# A nanobody against the toxin RelE, edit by edit

The target, the addiction module toxin RelE from Pseudomonadota: MADDRLNADADENVSRAFKTAVFARSARKARIRDSELCEALREVMAGQADDLGGGVFKKRLNKNMHRSMILAKGGRYWIYEYLFAKKDRDNIDDDELRDFKLLAKGYASLAKEQIDKLVSDKDLLEICDGDKA

The starting nanobody (VHH): QVQLQESGGGLVQPGGSLRLSCAASGSIDSFYYVGWYRQTPGNQRELVATIFFSNDIYYADSLKGRFTISRENAENTVYLQMNSLKPEDTAIYYCKYFAQDRGPRLKKYWGQGTQVTVSS

Folding the sequences together gives this model.
């Protein structure tokens, strides 16, 4: 019984991962499952991604269509922001990169209660929390 | 097509106040952030204040305490309340939305700008 209190508090130190509602719509249309996003995130965390600075990462999803994903890391939060295919554009531009860096900065300032409210309101969808890694 | 219209600029004495408005025509159902930028001659636009889709707010450090950003969801309008204005606040002020529409493209919507002049 006392042991459960230590496990509950450990959540404050664990990285959490999310999709924006916008990203979730794009991923659904592209038939990209959360399991694929969680695998890709583990690769990003291991350094297998383009580090664009300011907490912004580009990860190529090399399944079928040469798709790329933009992730923002703010503190311990990882957010999938934007999905694009090479057929639509080669890369984000410098202005868009600055915008995503601003978003990453914003995520770094969020308290746990603020992020939990975004999940409750469905502005963010939490992923990878059920992975029994 | 979304268009942004800034208003509320003008000439004001040092120590005065202005309230800028940014009204969006059209629907912006999903956005990453909306904010205010300003630009002086010969310089790049600089960020003044941002309100994120999370309702979290960021202010540029040099402006903290004098400016307040707010958003009226029902009207698709963002405000910048500017108090204790100084001559160095003279600039063109621009409203920006960063968003993604229903397609695969990121959208950056900019207003035409509103002039703020602080002079005695």
């Amino acid at each position: 019984m006392a042991d459960d209190r230590l496990n509950a508090d450990a959540d404050e130190n664990v990285s959490r991962a999310f999709k924006t509602a916008v990203f979730a719509r794009s991923a659904r249309k592209a038939r990209i499952r959360d399991s694929e996003l969680c695998e890709a995130l583990r690769e990003v965390m291991a350094g297998q991604a383009d580090d664009l600075g300011g907490g912004v990462f580009k990860k190529r999803l090399n399944k079928n269509m040469h798709r790329s994903m933009i992730l923002a890391k703010g503190g311990r939060y990882w957010i999938y922001e934007y999905l694009f295919a090479k057929k639509d554009r080669d890369n984000i531009d410098d202005d868009e990169l600055r915008d995503f860096k601003l978003l990453a900065k914003g995520y770094a300032s969020l308290a746990k209660e603020q992020i939990d409210k975004l999940v409750s309101d469905k502005d963010l969808l939490e992923i990878c929390d059920g992975d029994k890694a | 097509q979304v268009q942004l219209q800034e208003s509320g600029g003008g000439l004001v004495q040092p120590g005065g106040s202005l309230r800028l408005s940014c009204a969006a025509s059209g629907s912006i159902d999903s956005f990453y952030y909306v904010g205010w930028y300003r630009q002086t001659p010969g310089n790049q636009r600089e960020l003044v204040a941002t309100i994120f889709f999370s309702n979290d707010i960021y202010y540029a450090d040099s402006l903290k305490g004098r400016f307040t950003i707010s958003r009226e969801n029902a009207e698709n309008t963002v405000y910048l309340q500017m108090n204790s204005l100084k001559p160095e606040d003279t600039a063109i002020y621009y409203c920006k939305y960063f968003a993604q529409d229903r397609g695969p493209r990121l959208k950056k919507y900019w207003g035409q700008g509103t002039q703020v002049t602080v002079s005695s």

The site centres on a target helix that presents acidic E96 and D99, then hydrophobic F100, L102 and L103, then the small G106. Target V22 and the strand residues E81 and Y82 lie alongside. The binder's CDR1 and CDR3 span helix and strand, while CDR2 covers the helix's far end. Numbering is sequential along each chain and follows no antibody scheme.

All structures and outcomes here are computed predictions, plausible but untested by experiment. Each step edits the incumbent, meaning the best design so far, and edits always name binder residues.

## The central helix and its margins

Step 1 is F98Y in CDR3, and the modelled interface is about as good as before. The phenylalanine lies against target D99, F100 and L103, whereas tyrosine hydrogen-bonds to target E96. The binder shifts, gaining contact with target T20, V22 and R25, but its Y32 loses a hydrogen bond to the target E81 backbone, and its Y33 and L47 leave target L102. The trade seems even, and the start remains the incumbent.

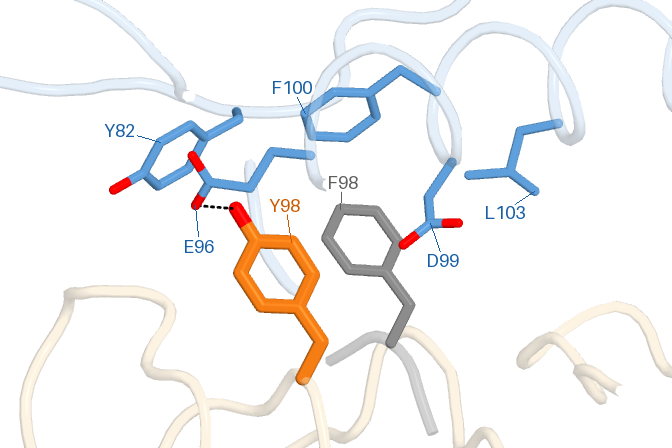
F98Y, with the old side chain in gray, the new one in orange, and target Y82, E96, D99, F100 and L103 in blue. The close-ups each come from a single predicted structure, whose polar contacts are dashed; some don't hold up in repeat predictions, and the text doesn't count them.

Step 2, S30Q in CDR1, leaves predicted binding essentially unchanged. Serine and glutamine both touch target V22, so the extra length finds no new partner. A salt bridge appears between binder K108 and target D95 without evident benefit, and the edit is dropped.

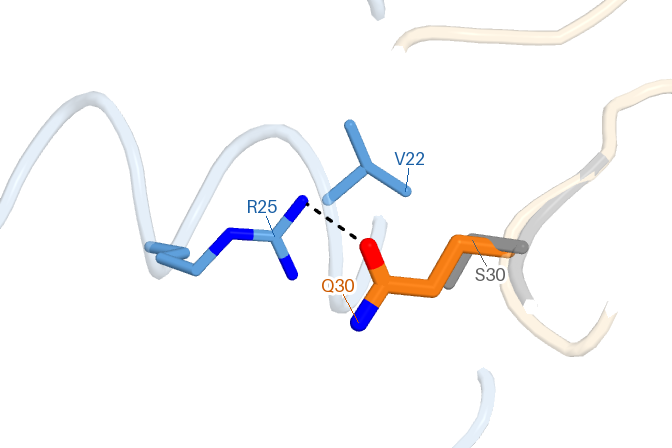
S30Q beside target V22 and R25.

With F53Y in CDR2, step 3, the modelled interface holds level. Both rings rest against target Y107 and D123. The new hydroxyl hydrogen-bonds to Y107, but contact with target L124 goes, perhaps cancelling the gain. Binder F53 stays.

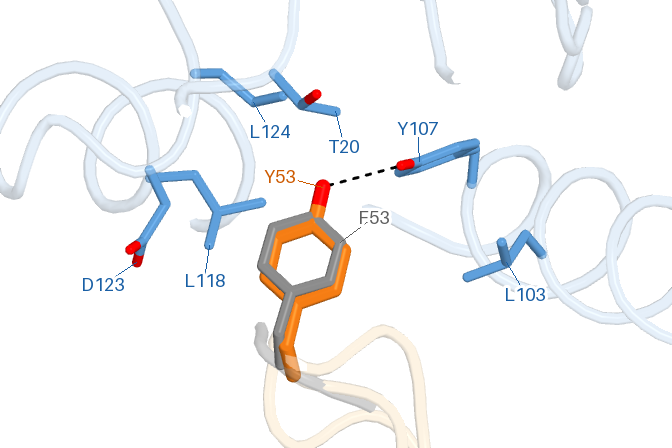
F53Y among target Y107, L118, D123 and L124.

Step 4 makes F98R, and the modelled interface deteriorates sharply. The ring that covered target D99, F100 and L103 is gone, and the binder can no longer be placed reliably. Arginine might look suited to the nearby acids, but this position probably needs a flat, largely nonpolar surface against the helix. The edit is discarded.

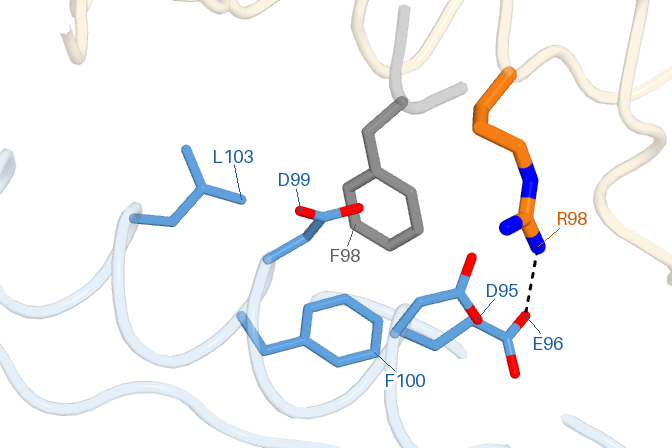
F98R with target D95, E96, D99, F100 and L103.

## CDR3 beside the target's Y82

Step 5 combines R105K+L106F, and the variant is expected to be a much weaker binder. In the incumbent, R105 only grazes target Y82, while L106 sits among target Y82, E96 and F100. The variant has no dependable placement from which to read contacts. A rigid ring may fit poorly where leucine sat, though the pair does not separate the two edits. Neither is kept.

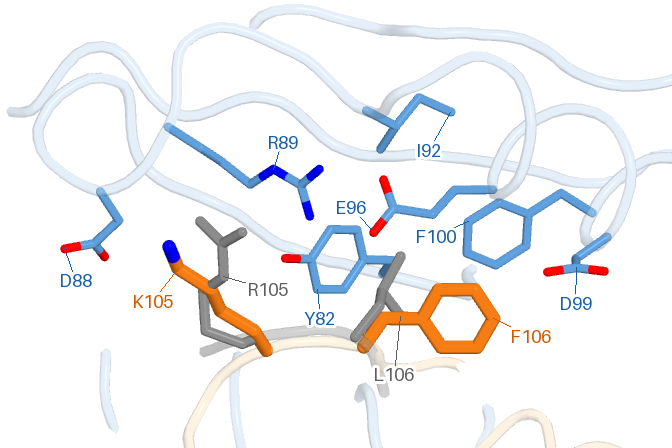
R105K+L106F laid onto the earlier design's pose, near target Y82, R89, E96 and F100.

In step 6, P104G+L106P, the modelled interface improves. Binder P104 had a backbone hydrogen bond to target Y82 and touched target D88, whereas glycine merely brushes target V22, S26 and Y82. The new proline at 106 keeps leucine's contacts with target Y82 and F100. Elsewhere more contacts are lost than gained, so contacts do not explain the result. Moving the rigid proline along the loop may favor a better backbone shape. Both edits enter the incumbent.

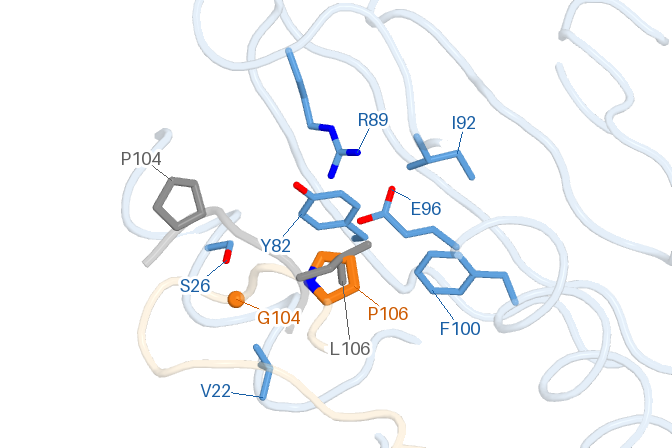
P104G+L106P with target V22, S26, Y82, E96 and F100.

Step 7 tries G104R+K108R, and a far weaker binder is expected. Binder K108 leaned on target D95; arginine there forms salt bridges with target D93 and D95 and reaches D99, which looks attractive. Arginine at 104, however, finds no lasting partner. Losing glycine's backbone freedom could outweigh the salt bridges, although neither edit is tested alone. The incumbent stands.

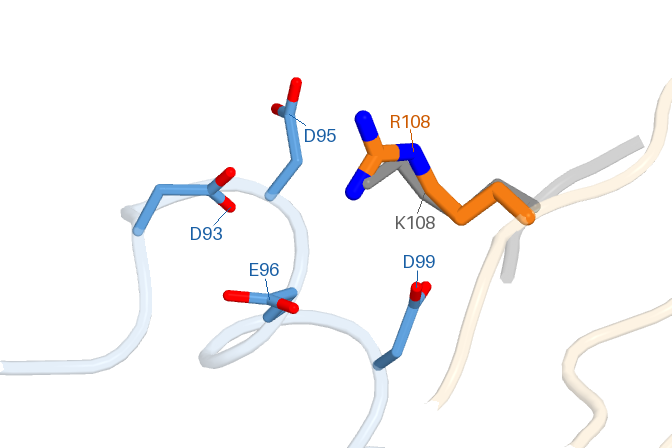
K108R facing target D93, D95, E96 and D99.

## CDR2 and CDR3 along the helix

At step 8, T50I in CDR2, the modelled interface deteriorates. Threonine touches target L102, while isoleucine meets target D99 in a shifted pose. Binder F52 loses target L102, and binder F53 loses target L103 and Y107. The larger side chain seems to displace these rings, and a salt bridge from binder K108 to target D95 does not compensate. Threonine is retained.

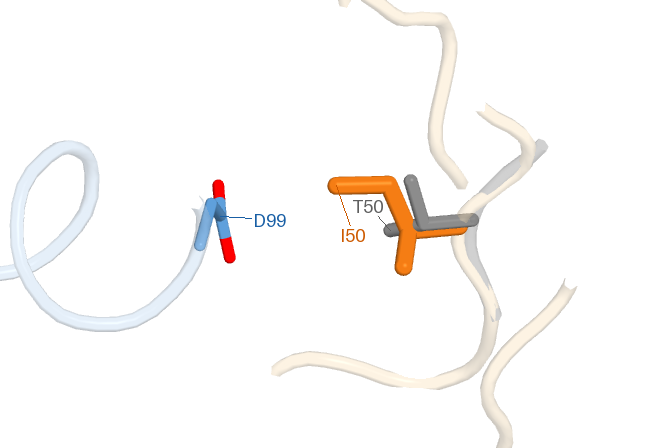
T50I near target D99, with the old binder laid onto the new pose.

Step 9, D56N, is expected to give a stronger binder. Asparagine preserves aspartate's hydrogen bond to target S109, adds one to the backbone of target G106 and settles against target L110, although binder F53 slips off target L103. The likely reason is that an amide can donate to a backbone carbonyl, which a carboxylate cannot, and is easier to bury beside leucine. This variant becomes the incumbent.

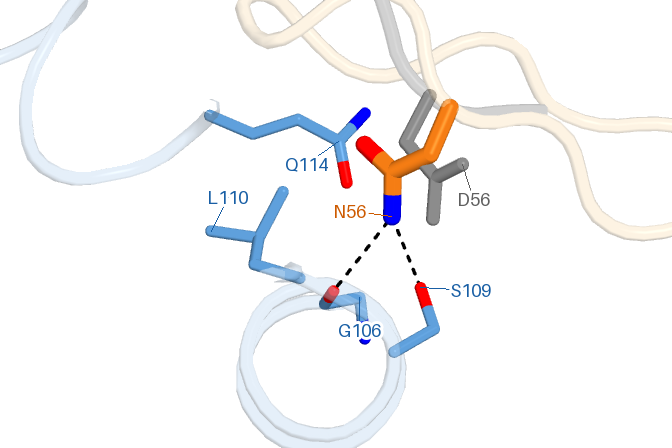
D56N with target G106, S109, L110 and Q114.

Step 10 returns to CDR3 with P106Y, and the modelled interface deteriorates badly. In the incumbent the proline nestles among target Y82, E96 and F100, of which tyrosine keeps only Y82. Binder N56 also loses its hydrogen bond to target G106. With leucine and proline both accommodated, and phenylalanine part of the setback in step 5, this niche appears to prefer an aliphatic residue. Proline stays.

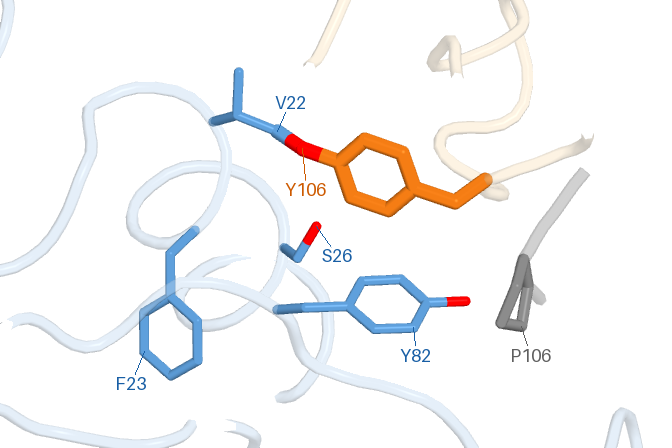
P106Y near target V22, F23, S26 and Y82, with the old binder laid onto the new pose.

After F52L in CDR2, step 11, the design is expected to be a much weaker binder. Phenylalanine lies across target L102, L103 and G106, where glycine's lack of a side chain presumably leaves room for a broad ring. Leucine only skims target L103, G106 and Y107, and binder F53 loses target L118. Being hydrophobic is apparently not enough here, so the ring is kept.

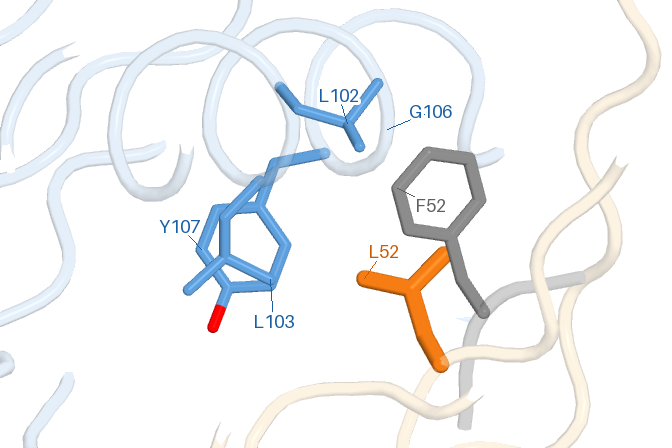
F52L against target L102, L103, G106 and Y107.

Step 12 pairs F98R+D101F in CDR3, and the modelled interface deteriorates severely. Binder F98 had rested on target D99 and F100, while binder D101 hardly reached target V22. No trustworthy pose emerges for the variant. F98R alone did the same in step 4 and is probably sufficient explanation; D101F does not rescue it. Both are dropped.

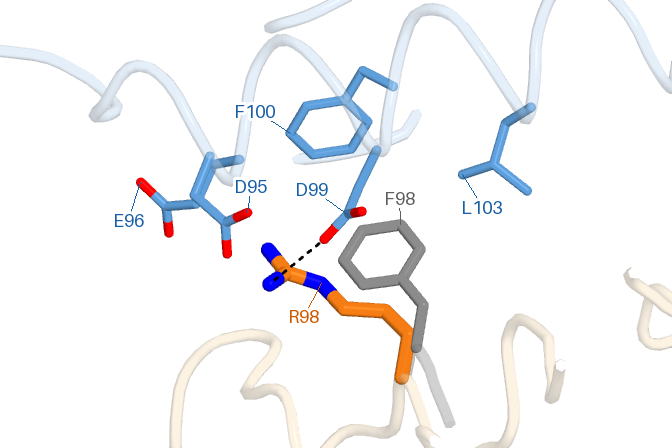
F98R beside target D95, E96, D99, F100 and L103.

## Between the strands and the helix

With step 13, Q100Y in CDR3, the modelled interface improves. Glutamine touches target V22 and hydrogen-bonds to the backbone of target E81, while tyrosine at this stage shows only the V22 contact. A ring may cover that valine better, but the contacts alone do not account for the gain. The edit is carried forward.

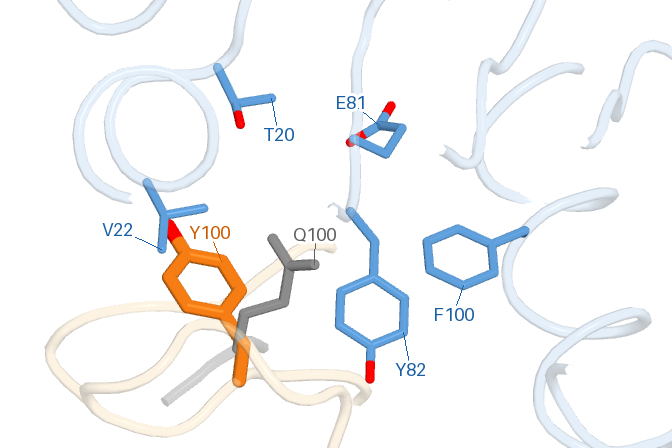
Q100Y among target T20, V22, E81, Y82 and F100.

Step 14 makes Y32L+Y33F in CDR1, and a stronger binder is expected. Position 32 gives up its hydrogen bond to the target E81 backbone but stays on target L103. Position 33 gives up its hydrogen bond to target D99 but still lies against D99 and L102. Meanwhile binder Y100 gains contact and a hydrogen bond with target T20, and binder F53 reaches target L124. Less polar side chains may let the whole face seat better, though the credit belongs to the pair. Both join the incumbent.

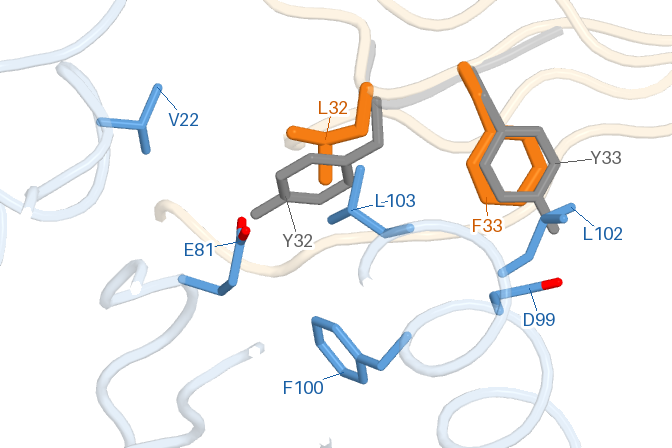
Y32L+Y33F with target E81, D99, L102 and L103.

In step 15, S54N+F98W, the modelled interface deteriorates greatly. Locally little looks amiss: asparagine keeps serine's contacts with target L110 and L118, and tryptophan adds target L103 to D99 and F100. But binder N56 trades target G106 and L110 for a hydrogen bond to target Q114, and binder F53 leaves target L124. Either larger side chain could be unsettling CDR2, and neither is adopted.

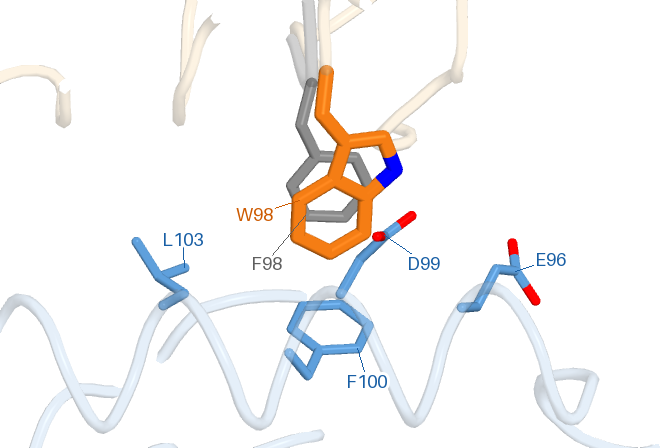
F98W against target E96, D99, F100 and L103.

Step 16, Y100T, makes little difference to predicted binding. By now the tyrosine hydrogen-bonds to target T20 and E81 and covers target V22, whereas threonine scarcely reaches V22. A salt bridge from binder R105 to target E96 also goes. The contacts do not explain why this costs so little, but the result suggests that the tyrosine's hydrogen bonds are dispensable here. The incumbent is unchanged.

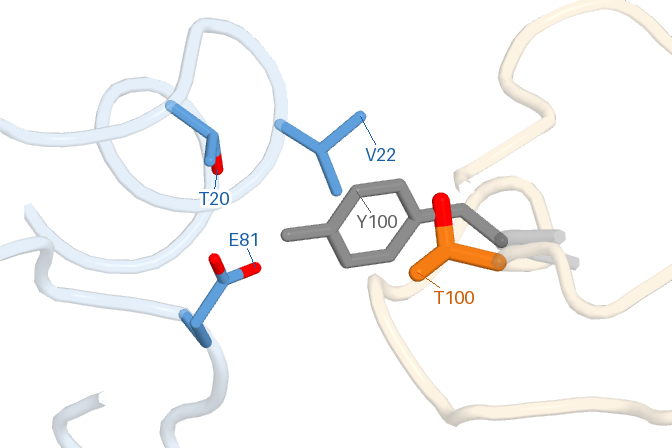
Y100T beside target T20, V22 and E81.

Step 17 tries F98Y on the current incumbent, and the modelled interface neither improves nor deteriorates appreciably. Tyrosine keeps target D99 and exchanges target F100 for L103, which binder F33 now touches too. As in step 1, the hydroxyl seems tolerated without being useful, so phenylalanine remains.

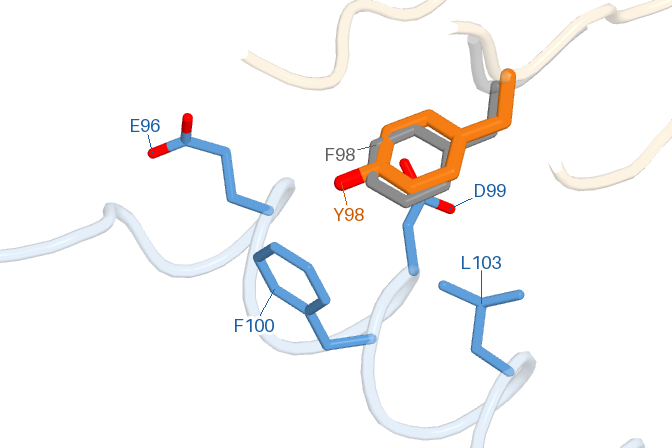
F98Y with target E96, D99, F100 and L103.

## The whole interface

The best design comes from step 14 and carries Y32L+Y33F+D56N+Q100Y+P104G+L106P. It is expected to be a much stronger binder than the start, and its interface is predicted with confidence.

Its sequence: QVQLQESGGGLVQPGGSLRLSCAASGSIDSFLFVGWYRQTPGNQRELVATIFFSNNIYYADSLKGRFTISRENAENTVYLQMNSLKPEDTAIYYCKYFAYDRGGRPKKYWGQGTQVTVSS

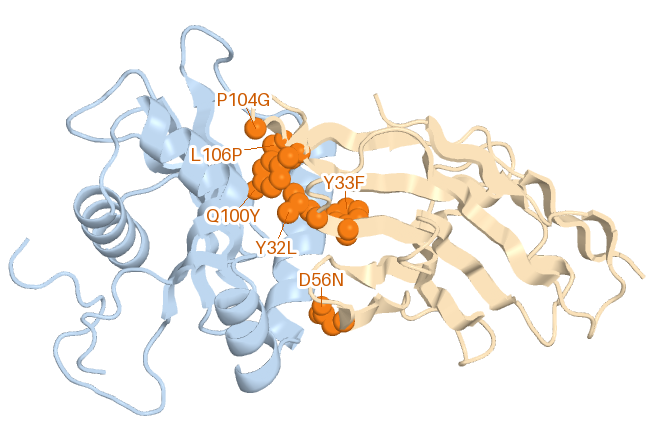
The final complex, with the target in pale blue, the binder in pale orange and side chains that differ from the start as orange spheres.

The predictions favor a largely nonpolar cover over the target helix. Binder F52 wants its ring over target L102, L103 and G106, and binder position 98 wants phenylalanine or tyrosine beside target D99. Binder L32 and F33, favored as a pair, extend that cover, and position 53 accepts phenylalanine or tyrosine against target Y107.

Around this core, the models prefer a neutral amide at binder 56, reaching target G106 and S109, and the combination of binder G104 and P106, with the proline against target Y82 and F100. Tyrosine at binder 100 beats glutamine beside target V22, although threonine does about as well in the final setting. Binder K96 pairs with target D99 in both the starting and final designs, but its importance is untested.

The predictions argue against arginine at binder 98, leucine at 52, isoleucine at 50 and tyrosine at 106. Phenylalanine at 106, arginine at 104 and tryptophan at 98 are also suspect, though each appears only with a second edit. Extra hydrogen bonds and salt bridges are no dependable gain on this target, where the favored binder keeps its rings seated on the helix.